# Interface edits in a minibinder against an Aquicella DUF2007 protein

The target was a DUF2007 domain-containing protein from Aquicella.

Target sequence: MEKIFSSQDITLVSFYQAMLEDNGIASIIKNYYLSGGVGDLPANACVPELWVLDDNQAQAARELLRGKTGAPWQCDCGEQMAAQFSQCWKCGRVREK

Starting minibinder sequence: QINILDFAKKLIRAAKKNKDKPRKELERIIIKLVRELIKILKKAGEISPAMVELLRKFGELAFDFYAPDADDNN

Predicted structure:
Amino acid sequence: MEKIFSSQDITLVSFYQAMLEDNGIASIIKNYYLSGGVGDLPANACVPELWVLDDNQAQAARELLRGKTGAPWQCDCGEQMAAQFSQCWKCGRVREK
Amino acid sequence: QINILDFAKKLIRAAKKNKDKPRKELERIIIKLVRELIKILKKAGEISPAMVELLRKFGELAFDFYAPDADDNN
């Protein structure tokens, strides 16, 4: 098995796992419990890790998680939106051309 | 009281169910779900800046992962 992602935010790691499983890529989370809100532990000691069970699927898994790129835009309300959205999710205003 | 992982799964299912729809329609569905959850968390007093950022990230990933390409033609 091969590690493809890690984050201090267990919920983000779990979200990525759900995406992989939904696309037929089996995965596990290591260090799941150790980072789940324990106060004084060093942040870099045990970070939740997402592992793909089949090494042959690891690159495909990384490609699935990479997402799209593009310049973010800022709505008049001050909300910064990712490039893939045309509508502000705070105020509902449509992106101006 | 509110399970963020259940919301994440709901968001993924909604994006997958609607992946054959026009890109703008999928965008509206995702934005609506994220906004509704943020509103619920604010009413429950369970919202923080980190939580808002996480929910926005979930919306971005689900949309980006399932949305059809925006490139129609030039």

All structures were predicted, and each outcome came from comparing computed interfaces rather than from measurement.

## 1. Candidate F65V

F65V, in helix 3, strengthened predicted binding and was carried forward. Binder Val65 lay against target Met19 and Leu64, as the phenylalanine had, while binder Leu61 gained target Leu65 and binder Tyr66 gained target Met19. The smaller side chain may have let its neighbors settle onto this hydrophobic patch.

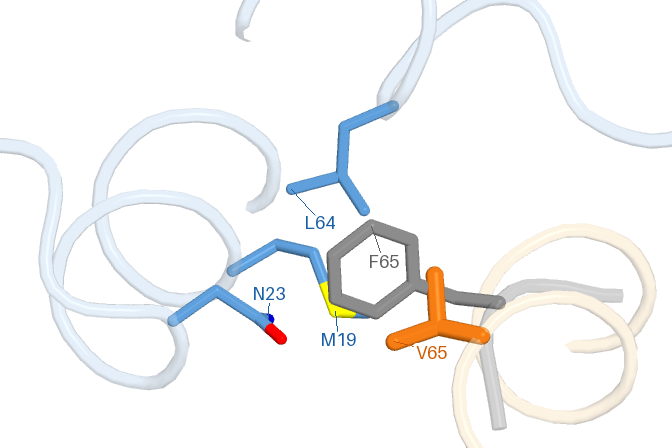
F65V with target Met19, Asn23 and Leu64, showing the old side chain in gray, the new one in orange and target residues in blue. Throughout, dashed lines are the polar contacts of just the one model drawn; only those that persist from model to model count as bonds in the text.

## 2. Candidate Q1N

Q1N left predicted binding essentially unchanged, and the incumbent stayed. Neither amide side chain at the binder's N terminus engaged the target consistently. A new hydrogen bond from binder Lys16 to the backbone of target Asp22 brought no evident benefit.

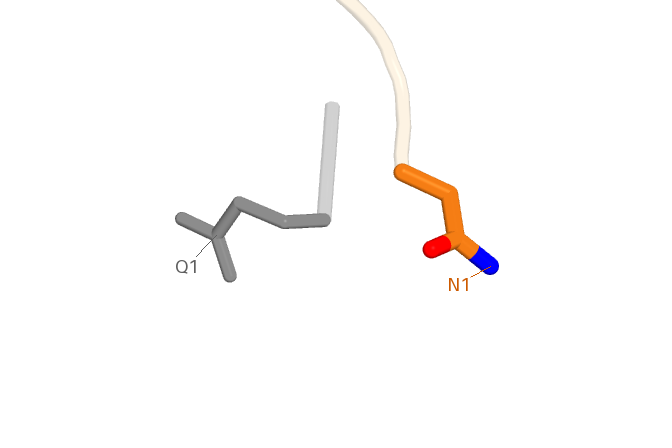
Q1N, with no target residue near enough to be drawn.

## 3. Candidate I31Y, E60L, F63L, D69W

Together, I31Y, E60L, F63L and D69W were predicted to be severely damaging and were discarded. In the incumbent, binder Ile31, Glu60 and Phe63 had all met target Phe85 and nearby residues, while binder Asp69 grazed target Lys68. The candidate could not be placed reliably on the target, so its contacts could not explain the loss or implicate one edit.

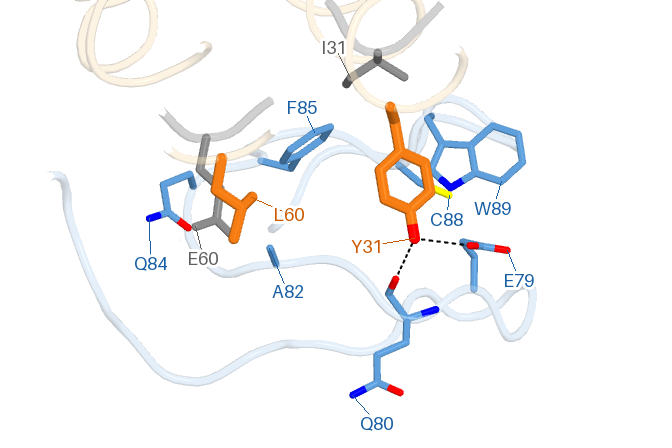
I31Y and E60L with nearby target residues, including Ala82, Gln84, Phe85 and Trp89.

## 4. Candidate A8G

The helix 1 edit A8G was computed to be favorable and entered the incumbent. Binder Ala8 had rested on target Phe15, which glycine only brushed, but binder Leu5 now reached that ring and binder Lys9 reached target Ala18. Glycine usually costs helix stability; here, removing the methyl group plausibly allowed the helix a closer approach.

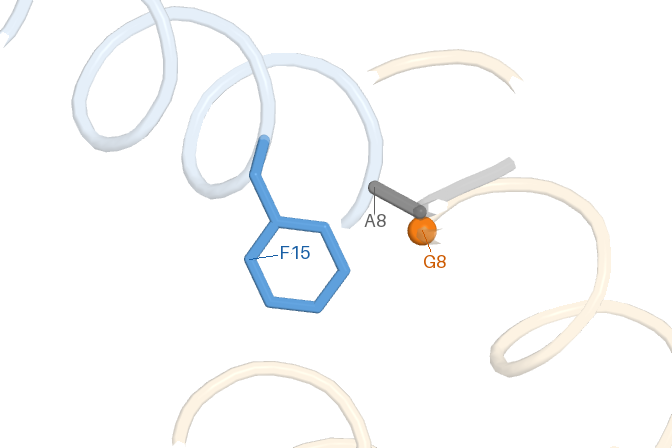
A8G beside target Phe15.

## 5. Candidate L61V

L61V was predicted to be tolerated, without displacing the incumbent. In helix 3, binder Val61 kept target Phe15 and Tyr16 but fell short of Met19 and Leu65, and binder Asp64 lost its packing against target Gln84. Contact with the two aromatic rings may have been the more important role of this position.

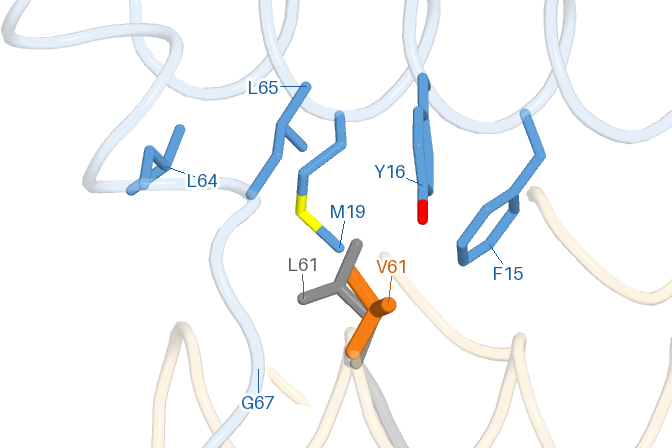
L61V among target Phe15, Tyr16, Met19, Leu64, Leu65 and Gly67.

## 6. Candidate V34M, R56K, G59A, E60I

The candidate carrying V34M, R56K, G59A and E60I came out ahead in the prediction and became the incumbent. Binder Lys56 preserved arginine's salt bridge to target Glu79 and its contact with Trp89, but not its hydrogen bond to the Gln80 backbone. Binder Ile60 covered target Ala82 and Phe85 as glutamate had, binder Ala59 still only skimmed that ring, and binder Met34 lost valine's contact with target Trp89. These contacts did not explain the gain, and no edit could be credited alone.

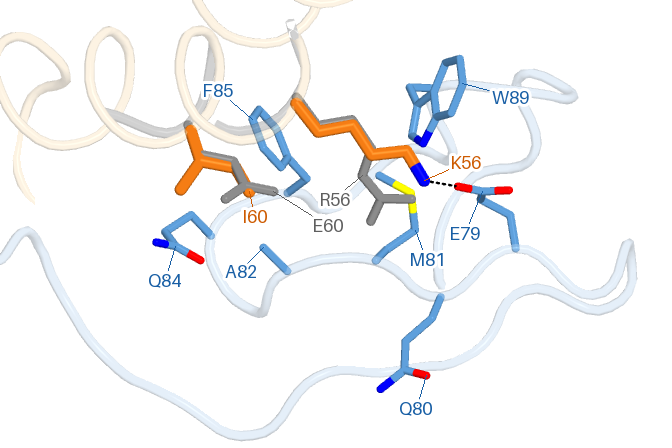
R56K and E60I with target residues including Glu79, Gln80, Ala82, Phe85 and Trp89.

## 7. Candidate I12W, R28L, Y66H, D69Q

Predicted binding was weaker with I12W, R28L, Y66H and D69Q, and none was kept. Binder Trp12 hydrogen-bonded to target Asp22 but gave up Ala18, while binder His66 lost tyrosine's hydrogen bonds to target Asp22 and Asn23. Binder Lys9 also left target Ala18. Positions 28 and 69 were marginal to the interface before and after, so disruption around target Ala18 and Asp22 was the likelier cause.

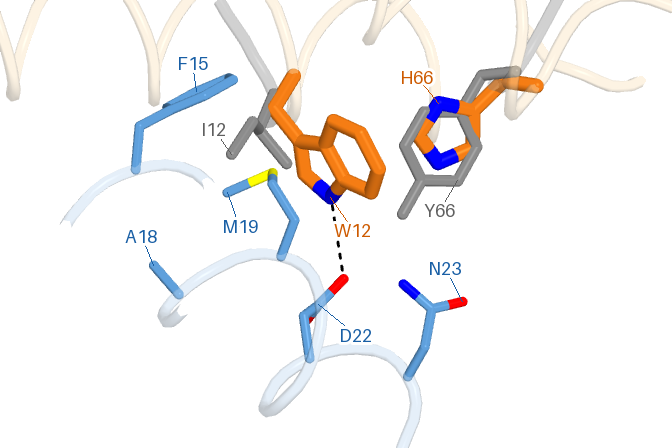
I12W and Y66H facing target Phe15, Ala18, Met19, Asp22 and Asn23.

## 8. Candidate D69P

D69P was neutral in the prediction and was not adopted. Binder Asp69, in the loop after helix 3, had made only glancing contact with target Lys68, and proline made no lasting contact. The charge appeared dispensable.

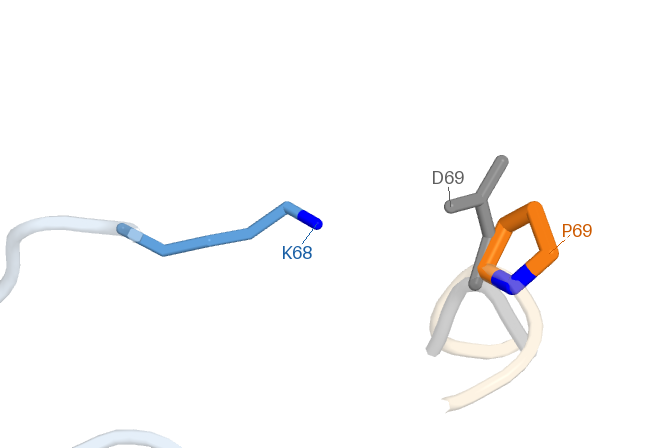
D69P near target Lys68.

## 9. Candidate L37A, I60E

With L37A and I60E, predicted binding stayed level, leaving the incumbent in place. Binder position 37 remained off the interface. The restored binder Glu60 retained target Ala82 and Phe85 and added packing and a backbone hydrogen bond with Gln84, while binder Glu53 came near the like-charged target Glu79. Gains and costs may have cancelled, but position 60 did not seem to require a hydrophobic residue.

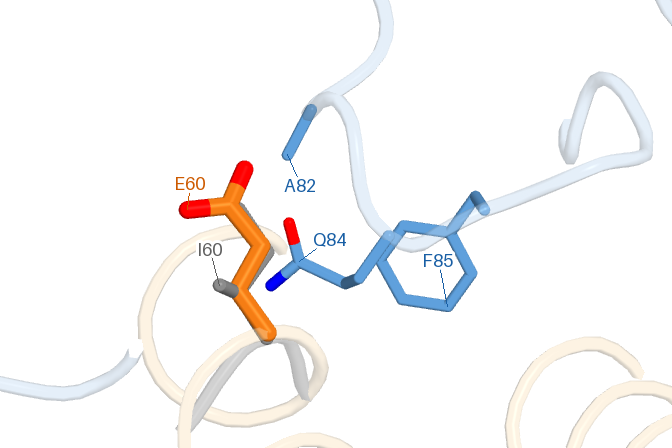
I60E against target Ala82, Gln84 and Phe85.

## 10. Candidate F58W

F58W gave a poorer predicted binder and was dropped. Both rings at this helix 3 position contacted target Thr11 and Phe15, but with tryptophan, binder Ile4 lost target Thr11 and binder Leu54 lost target Thr11 and Leu12. The larger indole probably held its neighbors away from the surface.

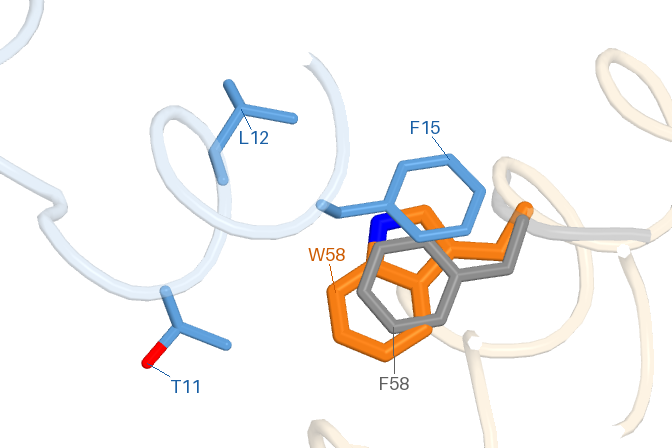
F58W with target Thr11, Leu12 and Phe15.

## 11. Candidate A70P

The prediction was indifferent to A70P, so alanine remained. Neither residue in the binder's C-terminal loop made persistent contact with the target, and the separation of binder Leu54 from target Leu12 carried no apparent cost.

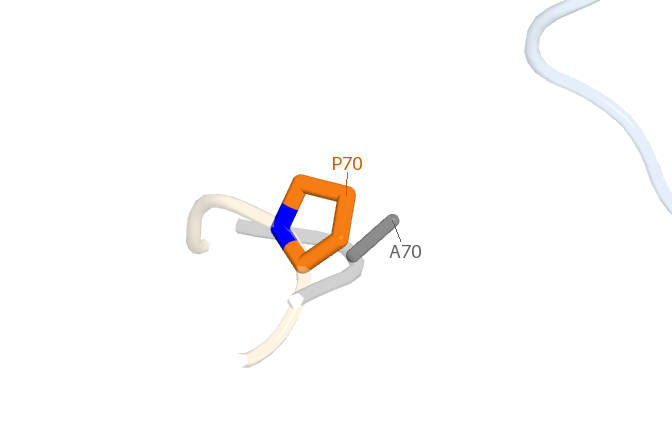
A70P, with no target residue within drawing range.

## 12. Candidate I12L, R23G, K56A, Y66K

The combination of I12L, R23G, K56A and Y66K was computed to be unfavorable and was set aside. Binder Ala56 still touched target Trp89 but could not form the salt bridge to Glu79. Target Asp22 lost its packing with binder position 12 and its hydrogen bonds with binder Tyr66 and Lys16, and the new binder Lys66 only grazed target Asn23. Binder Arg23 had been peripheral. The lost polar pairings offered a plausible explanation, although their effects were not separated.

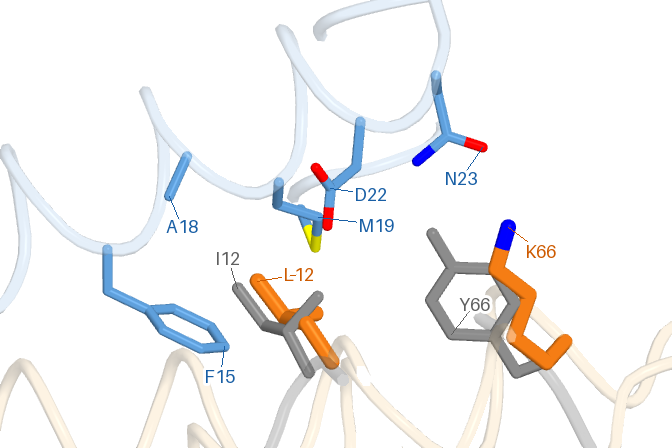
I12L and Y66K alongside target Phe15, Ala18, Met19, Asp22 and Asn23.

## 13. Candidate D64N, V65M

D64N with V65M came out far behind in the prediction, and the incumbent stood. Binder Asp64 had lain against target Gly67, Lys68 and Gln84, hydrogen-bonding to the Lys68 backbone and to Gln84; asparagine kept only the packing with Gln84. Binder Met65 reached target Met19 and Leu64 as valine had, but binder Leu61 lost target Leu65, a contact gained when position 65 first shrank. The broken polar network, the renewed bulk or both could have been responsible.

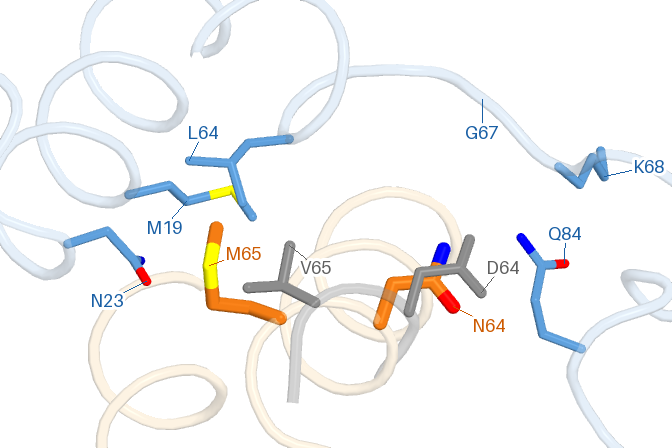
D64N and V65M with target Met19, Asn23, Leu64, Gly67, Lys68 and Gln84.

## 14. Candidate R23T, I38Y

The helix 2 edits R23T and I38Y were predicted to be tolerated but were not retained. Binder Tyr38 added contacts with target Trp89 and Lys90, whereas target Gln84 lost its faint contact with binder position 23 and its packing with binder Asp64. The extra aromatic surface yielded no net advantage.

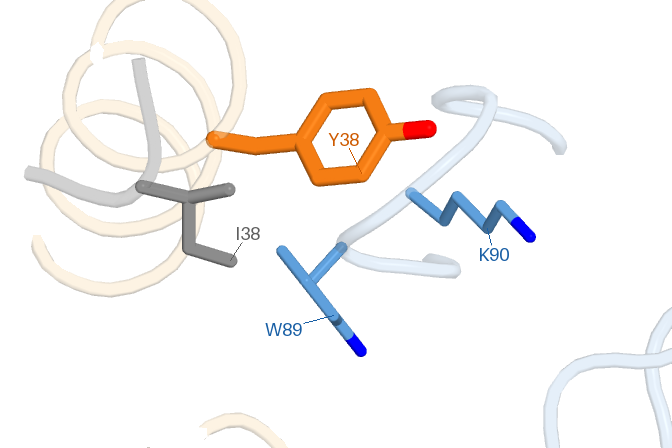
I38Y next to target Trp89 and Lys90.

## 15. Candidate K57L, F58L

K57L and F58L weakened predicted binding and were rejected. Binder Leu57 sat more fully on target Leu12 than lysine had, but binder Leu58 lost target Thr11 while keeping Phe15, and binder Leu61 lost target Met19. Taken with F58W, this suggested that phenylalanine best fitted position 58, although a cost from K57L could not be excluded.

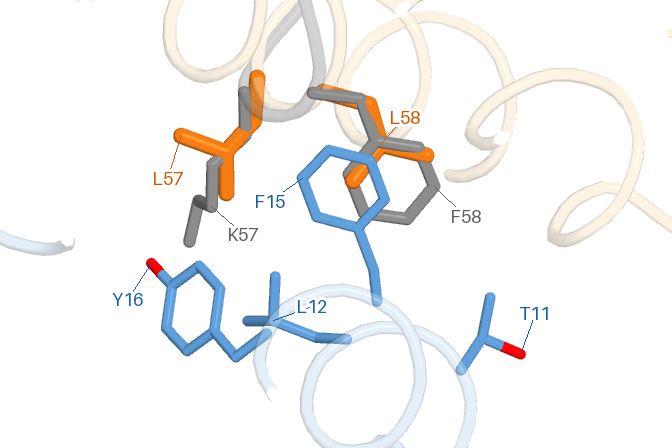
F58L and K57L over target Thr11, Leu12, Phe15 and Tyr16.

## 16. Candidate G8N

G8N was predicted to be damaging, so glycine stayed. Binder Asn8 made fuller contact with target Phe15, yet binder Leu5 lost that ring and binder Lys9 lost target Ala18, reversing the gains of A8G. This supported the inference that a side chain here propped helix 1 away from the target.

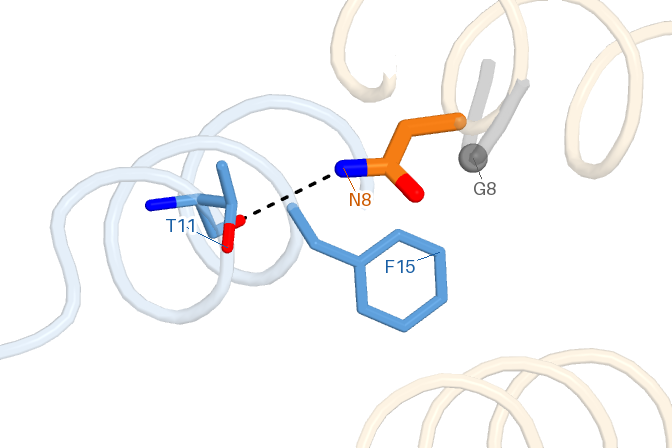
G8N beside target Thr11 and Phe15.

## 17. Candidate K17R, I31F

K17R with I31F produced a better predicted binder, which became the incumbent. In helix 2, binder Phe31 kept isoleucine's contacts with target Phe85, Gln87 and Trp89 and extended to Met81 and Cys88. Binder Lys24 and Glu27 also made new contacts with target Gln87. Position 17 stayed clear of the target, so the ring's fit among aromatic and sulfur-containing side chains was the likely source of the gain, though it was not tested alone. The similar tyrosine had fared badly in candidate 3, perhaps through its hydroxyl or the accompanying edits.

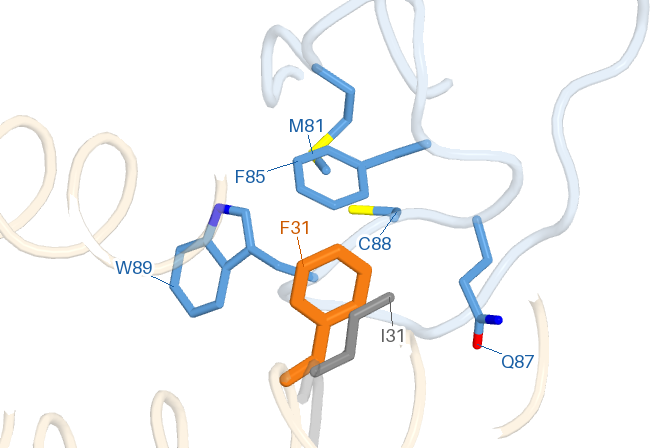
I31F among target Met81, Phe85, Gln87, Cys88 and Trp89.

## 18. Candidate K24R

K24R made no appreciable difference to predicted binding and was not carried forward. Both binder residues hydrogen-bonded to target Gln87 through their backbone, which presumably made the choice between these side chains unimportant.

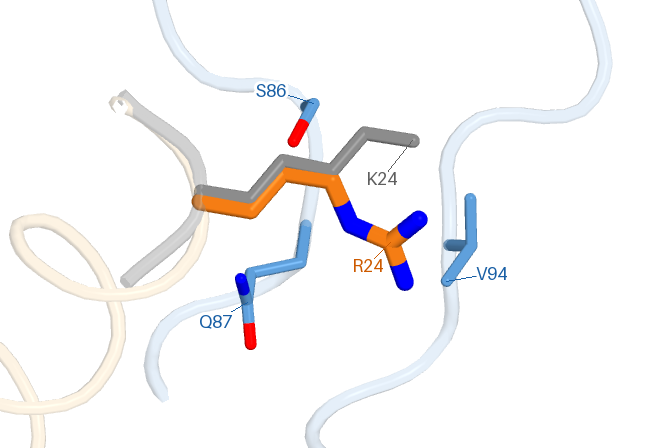
K24R near target Ser86, Gln87 and Val94.

## Final design and target preferences

Candidate 17 was the best overall, carrying A8G, K17R, I31F, V34M, R56K, G59A, E60I and F65V. Its predicted binding was far stronger than that of the starting design, and its interface was modelled with confidence.

Final sequence: QINILDFGKKLIRAAKRNKDKPRKELERIIFKLMRELIKILKKAGEISPAMVELLKKFAILAFDVYAPDADDNN

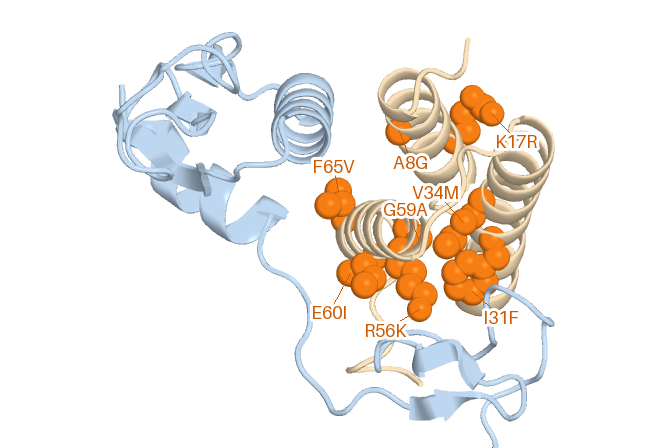
The final complex, with the target in pale blue, the binder in pale orange and side chains that differ from the start as orange spheres.

Along the target helix bearing Phe15 and Met19, the predictions favored closely sized nonpolar residues on the binder: Gly8 to leave room, Phe58 over a larger ring and probably over leucine, a compact Val65, and leucine or valine at position 61. Binder Ile12 also covered this surface and was replaced only in unfavorable combinations. At the target loop bearing Phe85 and Trp89, the favored design placed binder Phe31 against both rings, with Phe63 and either isoleucine or glutamate at position 60 alongside.

Around these patches, the predictions favored designs that kept binder Asp64 paired with target Lys68 and Gln84, binder Tyr66 with target Asp22 and Asn23, and a basic binder residue at position 56 with target Glu79, although this evidence came from combined edits. They argued against removing those polar partners or adding bulk at binder positions 8, 58 and probably 65, while single edits at the binder's ends changed little.